# Reading a nanobody's interface with DsbH, substitution by substitution

The starting design is a 122-residue nanobody that sits against surface loops of DsbH, a disulfide bond reductase from Bacteroidota.

Target sequence: MKWIVSCLLIFSVIAVKAQTSTPLDSSVWHSNYPAALEQAKETDKPLLMVFSGSDWCKPCIMLREQILVKPEFSDWARAHVVCVTLDFPSQKKNKLPQYQQQQNDSLAERFNPAGVFPLVVIIDKDENTLGTTGYKDITPVEYISELEKILNH

Starting nanobody: DVQLVESGGGSVQAGGSLRLSCAASGRTSSIQTMAWFRQAPGKEREFVVAIIRAIGRKSYADSVKGRFTISVDNAKDTVYLQMNSLKPEDTAVYYCAALFLADIRTTEYDYWGLGTQVTVSS

Here is the predicted structure of the unmutated complex.
């Protein structure tokens, strides 16, 4: 009869507009490049830098959510590289402090002149580029295998 | 499912200025990079400038640096090219292009406009 009406739906509005913004593991990821470079020299490890647009770049968000936040990646990264995130947000509420914005812009001019997002750049402790890669729709273990090819060639 | 319409072309004497516009319509939310290219008669199409619309990161060809300025109005899905100190060598059809990825150095774009003529006379 007439009682059907209200099952209603509170849809949980799955936030169609919610940016998936899982934070990177702070025990693995630096945002300060000079400190990361110092750690790389002290531990004799290369740096893994990620150029990202955390609030506008869909493949950047996919790289983070599918690979960079996963335990398989974090465990591997702690053992093999020093990780640096270089974010370029577009929304006013996410604006970086000026010193960090200037750092990220300067590093992009050096290591990402083509303005590719996302871009993963691996450099040695003397700042020589060892290789680059981007987002790939693969598992964390497969992604690590690609990174190890860069590290071992 | 993206259309790009250029406007603002015309004739001008050397040293003059023109402002081109490119209005995007359709699935514009997927557009990450917008660019201008140009093609003079008998020459290959060449890159002029690109912008990543979300963050304003830009790259200009050396031949236009300092004279041309790209900007974007994201609310209108429109990109502009302000062309100052025009030279006869700037004579070309100017094309707007759009890309669903962020890359300001690629020449491979997903969508292209039909172009607008710019003529610079001495």

Every structure and binding change here comes from computer prediction, with nothing measured. Residues are numbered sequentially along each chain, without an antibody numbering scheme.

The binder's Q32 in CDR1, I52, A54 and I55 in CDR2, and A102 in CDR3 gather around the target's W56. I52, I55 and A102 also touch target F117. CDR3 residues 102 to 105 follow the target's P113 to F117 loop, making backbone hydrogen bonds, while binder R57 in CDR2 hydrogen-bonds to the backbone of target N112.

Each mutant is built from and compared with the baseline, the best design so far. Substitutions are always in the binder.

## R to A at position 57

What happens when this long, charged side chain shrinks to a methyl group? The mutant is predicted to bind more weakly. Alanine loses the hydrogen bond to target N112 and makes no lasting contact, probably because it cannot reach.

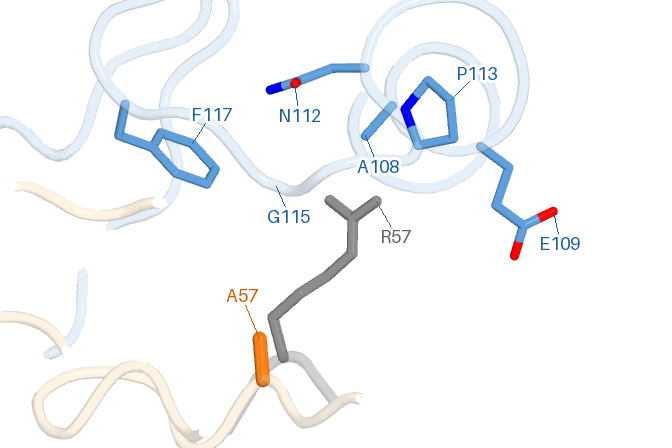
R to A at position 57, with the old side chain gray, the new one orange and target residues, including N112 and P113, blue. The close-ups each come from a single predicted structure, whose polar contacts are dashed; only those that persist from model to model count as bonds in the text.

## I to R at position 52

How does arginine fare in place of this isoleucine? It underperforms badly in silico. I52 lies against the target's W56, G115 and F117, whereas the mutant has no reliable placement. A long, charged group likely fits poorly between the aromatic rings.

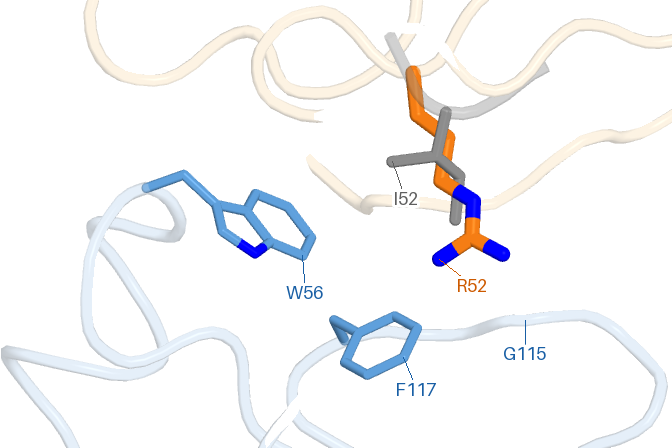
I to R at position 52, beside target W56, G115 and F117.

## I to L at position 55

Does swapping one isomer for another matter? Yes, the mutant is predicted to bind more weakly. Leucine keeps isoleucine's contacts with target W56 and F117 and adds F88, so the contacts do not explain the loss.

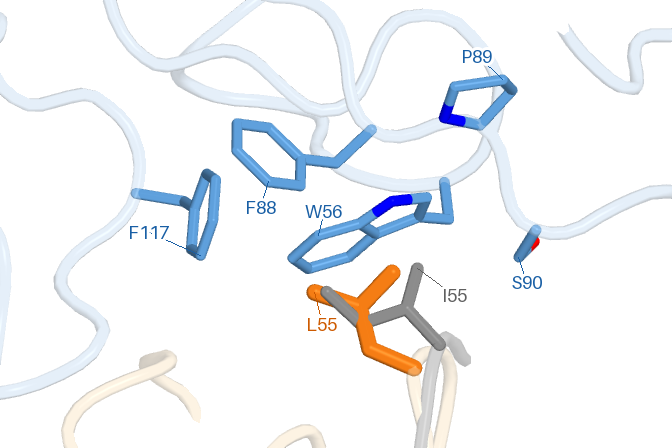
I to L at position 55, near target W56, F88 and F117.

## R to H at position 57

What does histidine do here? Predicted binding is far weaker. Arginine reaches the backbone of target N112, but this mutant cannot be placed with confidence. Histidine is shorter and mostly neutral, so, like alanine, it may lack the needed reach or charge.

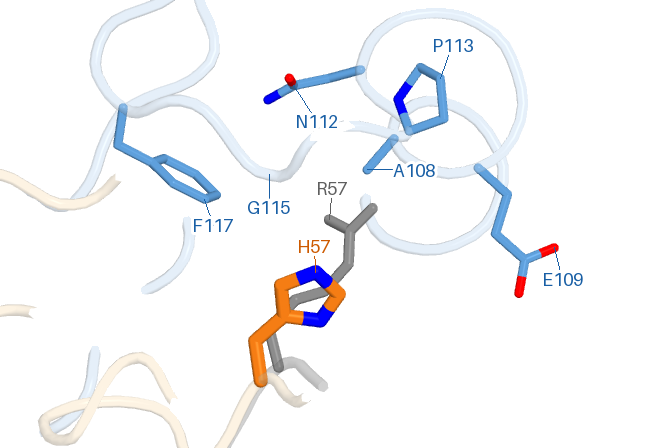
R to H at position 57, near target N112, P113 and F117.

## A to V at position 54, R to L at position 105

What comes of two branched, nonpolar replacements? The mutant underperforms by a wide margin in silico. In the baseline, A54 touches target W56, and binder R105 touches target P113 and A114. The mutant's pose is uncertain, and this pair alone cannot tell us which substitution is responsible.

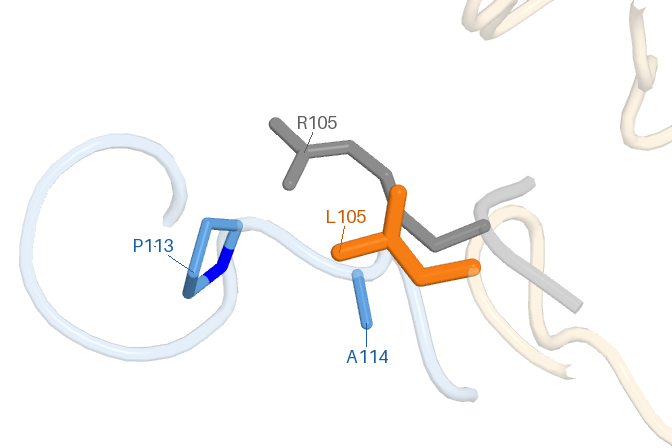
R to L at position 105, beside target P113 and A114.

## Q to Y at position 32

What does an aromatic ring do in CDR1? The mutant is predicted to bind more tightly and becomes the baseline. Glutamine touches only target W56. Tyrosine also meets target C57 and P59 and hydrogen-bonds to the backbone of K58. Its broad ring and polar tip plausibly suit a patch offering both nonpolar surface and exposed backbone.

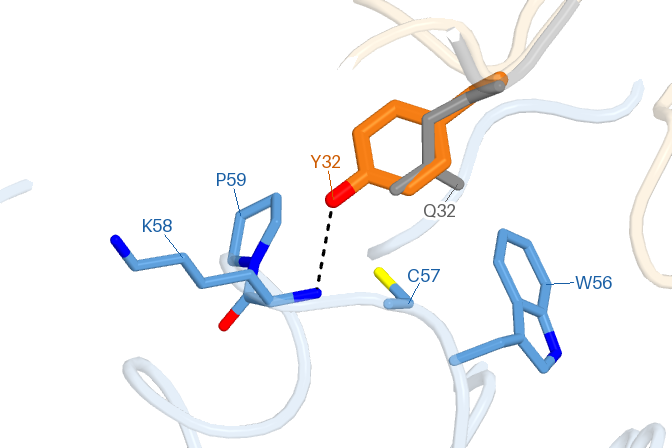
Q to Y at position 32, with target W56, C57, K58 and P59.

## Y to N at position 32, A to L at position 54

Suppose one side chain shrinks while another grows? Predicted binding falls sharply, and no dependable pose emerges. Asparagine removes the ring that spans target W56 to P59, while leucine adds bulk where alanine meets W56. Either could be the cause.

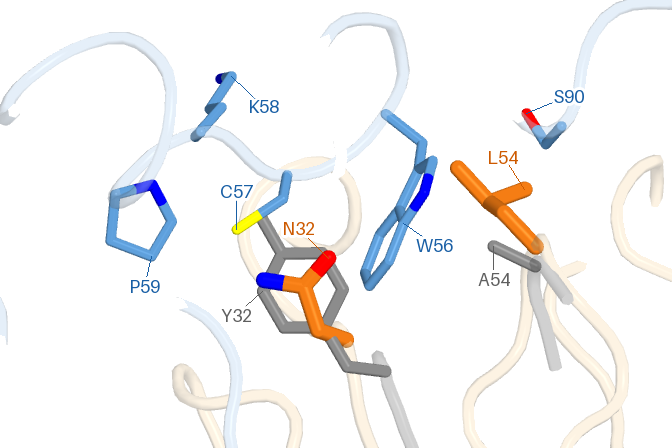
Y to N at position 32 and A to L at position 54, near target W56, K58, P59 and S90.

## Y to R at position 32, R to T at position 105

What if CDR1 gains an arginine and CDR3 gives one up? The mutant greatly underperforms in silico. Its placement is too uncertain to show what replaces Y32's contacts or R105's hold on target P113 and A114. A positive charge near target K58 may be unwelcome, but the effects are not separated.

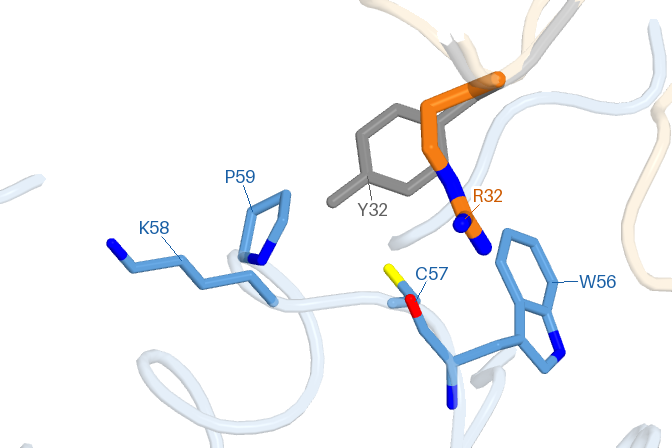
Y to R at position 32, laid onto the baseline pose beside target W56, C57, K58 and P59.

## I to Q at position 52

How does a neutral, polar side chain do here? It is predicted to bind more weakly. Glutamine keeps target W56 but loses G115 and F117. Together with the arginine result, this suggests that the site prefers a compact hydrophobic group.

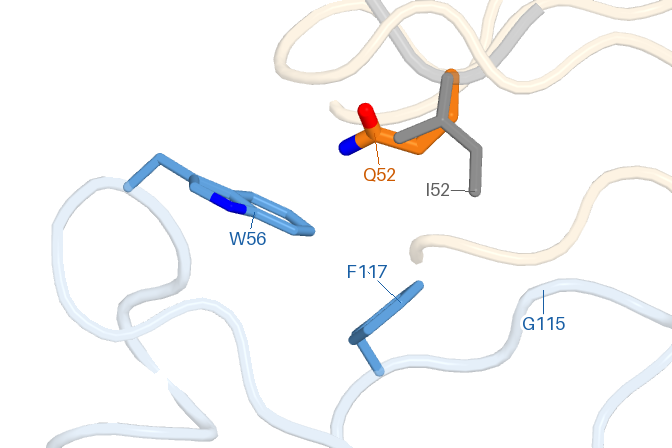
I to Q at position 52, with target W56, G115 and F117.

## R to K at position 105

Does the choice of positive side chain matter? The mutant performs about the same in silico, so the baseline stays. Lysine keeps target A114 and drops P113, a contact that seems to contribute little.

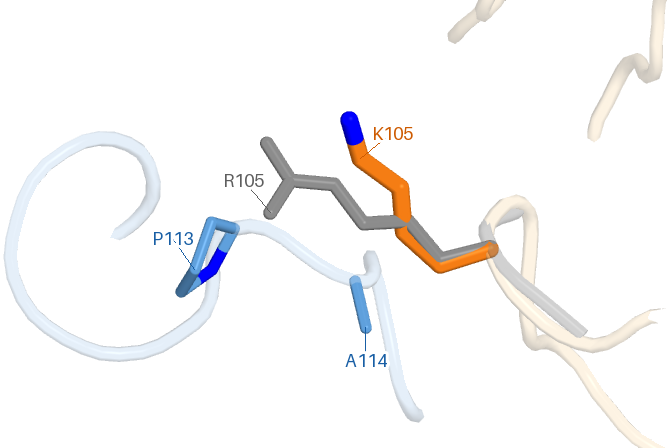
R to K at position 105, next to target P113 and A114.

## A to W at position 102

What follows from putting the largest side chain here? The mutant is predicted to bind much more weakly. Alanine nestles against target W56 and F117, while tryptophan leaves the binder without a trustworthy pose. There is probably no room for it.

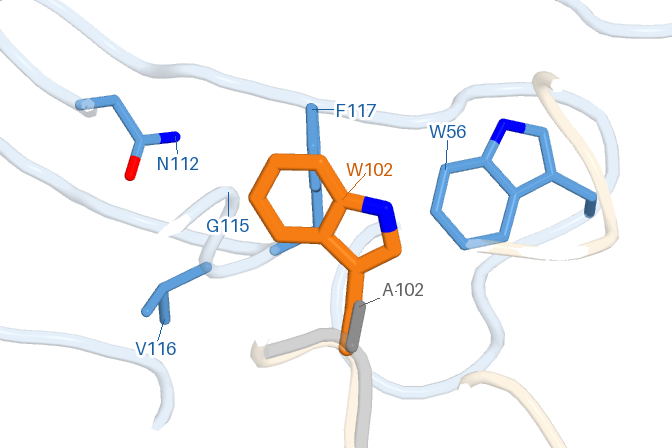
A to W at position 102, laid onto the baseline pose among target W56, V116 and F117.

## D to F at position 103

What about trading a negative charge for a phenyl ring? The mutant outperforms the baseline in silico and replaces it. Both residues touch target V116, but phenylalanine is likely the better partner for that nonpolar side chain.

Contacts shift elsewhere too, and may share in the gain. Binder I55 picks up target S90, while I52 loses G115. Binder R57 gives up hydrogen bonds to the backbone of target N112 and P113, instead leaning on F117 and forming a salt bridge with target D105.

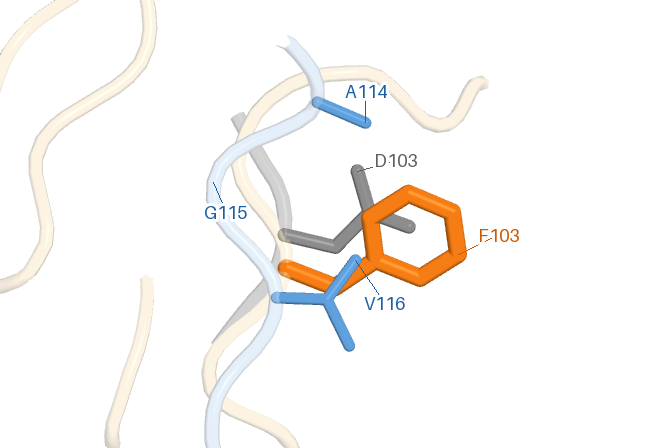
D to F at position 103, beside target A114, G115 and V116.

## S to D at position 30, I to L at position 104

How does an acid in CDR1 combine with an isomer swap in CDR3? The mutant is predicted to bind more tightly, and both substitutions enter the baseline. Serine has no stable contact, whereas aspartate forms a salt bridge with target K58. Leucine, like isoleucine, touches target G115 and makes backbone hydrogen bonds with A114 and G115. The charge pair is a plausible explanation, but neither substitution is tested alone.

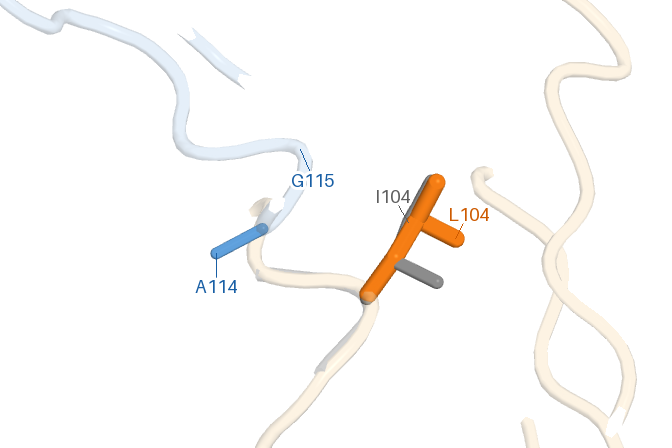
I to L at position 104, alongside target A114 and G115.

## A to L at position 54, A to Y at position 102

What happens when both alanines grow? In silico, the mutant underperforms heavily. The binder adopts another pose, in which position 54 still touches target W56. Position 102 loses W56 and F117, including its backbone hydrogen bond to F117. Crowding is likely, though we cannot divide it between the two.

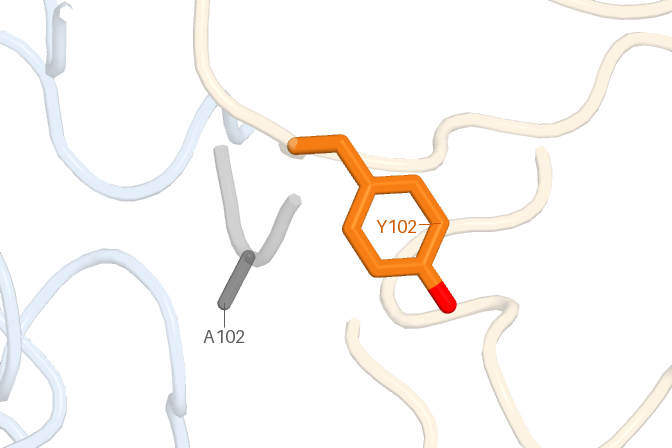
A to Y at position 102, with the old binder laid onto the new pose and no target residue close enough to draw.

## A to L at position 102

And leucine at 102, on its own? Predicted binding is much weaker. The pose changes, and leucine keeps neither alanine's contacts with target W56 and F117 nor the backbone hydrogen bond. As with tryptophan, bulk probably prevents the two backbones from meeting.

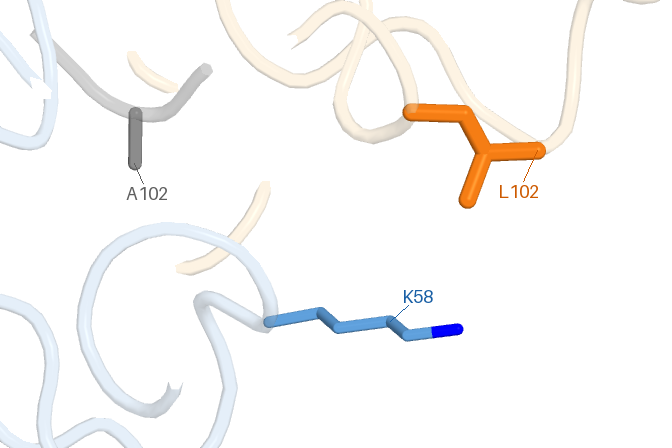
A to L at position 102, with the old binder laid onto the new pose and target K58 drawn.

## I to D at position 55

How does an acid fare at this CDR2 position? It is predicted to bind far more weakly. Isoleucine now contacts target W56, F88, S90 and F117, while the mutant has no credible pose. Burying a charge among those rings is probably costly, and the leucine result hints that shape matters too.

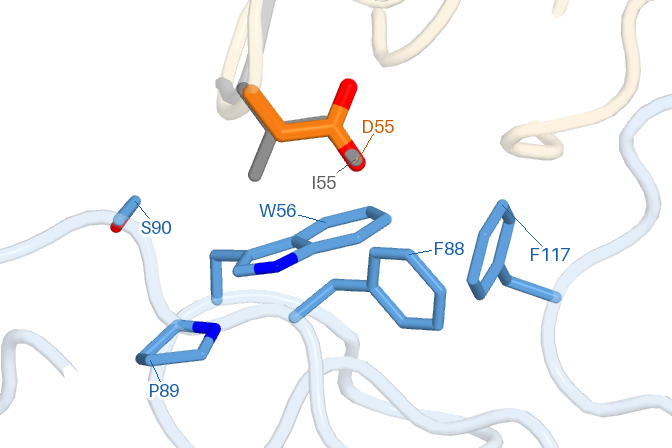
I to D at position 55, laid onto the baseline pose near target W56, F88, S90 and F117.

## R to L at position 105

What does this substitution do without a partner? Predicted binding is essentially unchanged, and the baseline keeps arginine. Leucine preserves the contact and backbone hydrogen bond with target A114, although binder R57 loses touch with target F88. As with lysine, side-chain identity seems to matter little. This casts suspicion on valine 54 in the earlier pair, though that mutant had a different baseline.

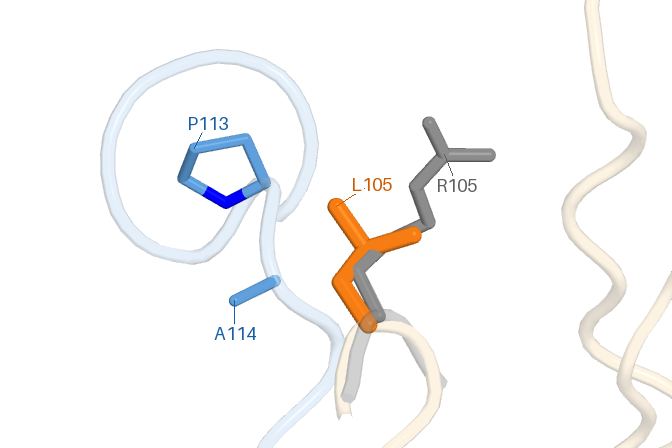
R to L at position 105, by target P113 and A114.

## What this target favors

The best design carries S to D at position 30, Q to Y at position 32, D to F at position 103 and I to L at position 104. It far outperforms the start in silico, with a confidently modelled interface.

Final nanobody: DVQLVESGGGSVQAGGSLRLSCAASGRTSDIYTMAWFRQAPGKEREFVVAIIRAIGRKSYADSVKGRFTISVDNAKDTVYLQMNSLKPEDTAVYYCAALFLAFLRTTEYDYWGLGTQVTVSS

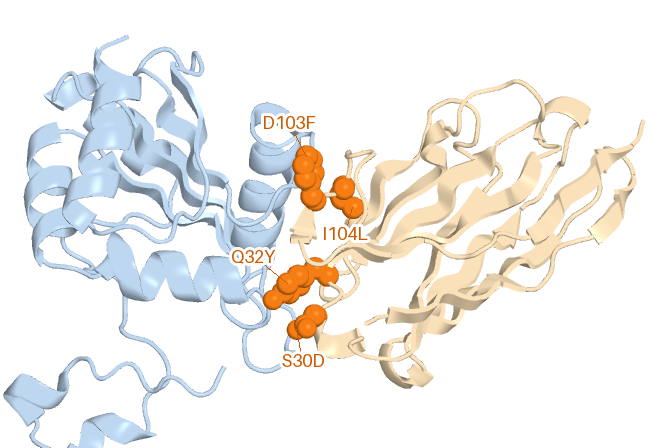
The final complex, with the target pale blue, the binder pale orange and side chains that differ from the start as orange spheres.

The predictions favor a close, largely nonpolar fit around the target's W56 and F117, with isoleucines at binder positions 52 and 55 and a small alanine at 102. Alanine also looks safest at 54, although larger residues appear there only in paired substitutions.

Around this core, they favor tyrosine at binder position 32 against target W56 to P59, phenylalanine at 103 against target V116, and arginine at 57 within reach of target D105. Aspartate at 30, facing target K58, and leucine at 104 are supported as a pair. CDR3 does best with its backbone paired to target A114, G115 and F117, while binder position 105 accepts arginine, lysine or leucine.

The predictions argue against polar or charged groups at binder position 52, a charge or even leucine at 55, shorter side chains at 57, and added bulk at 102.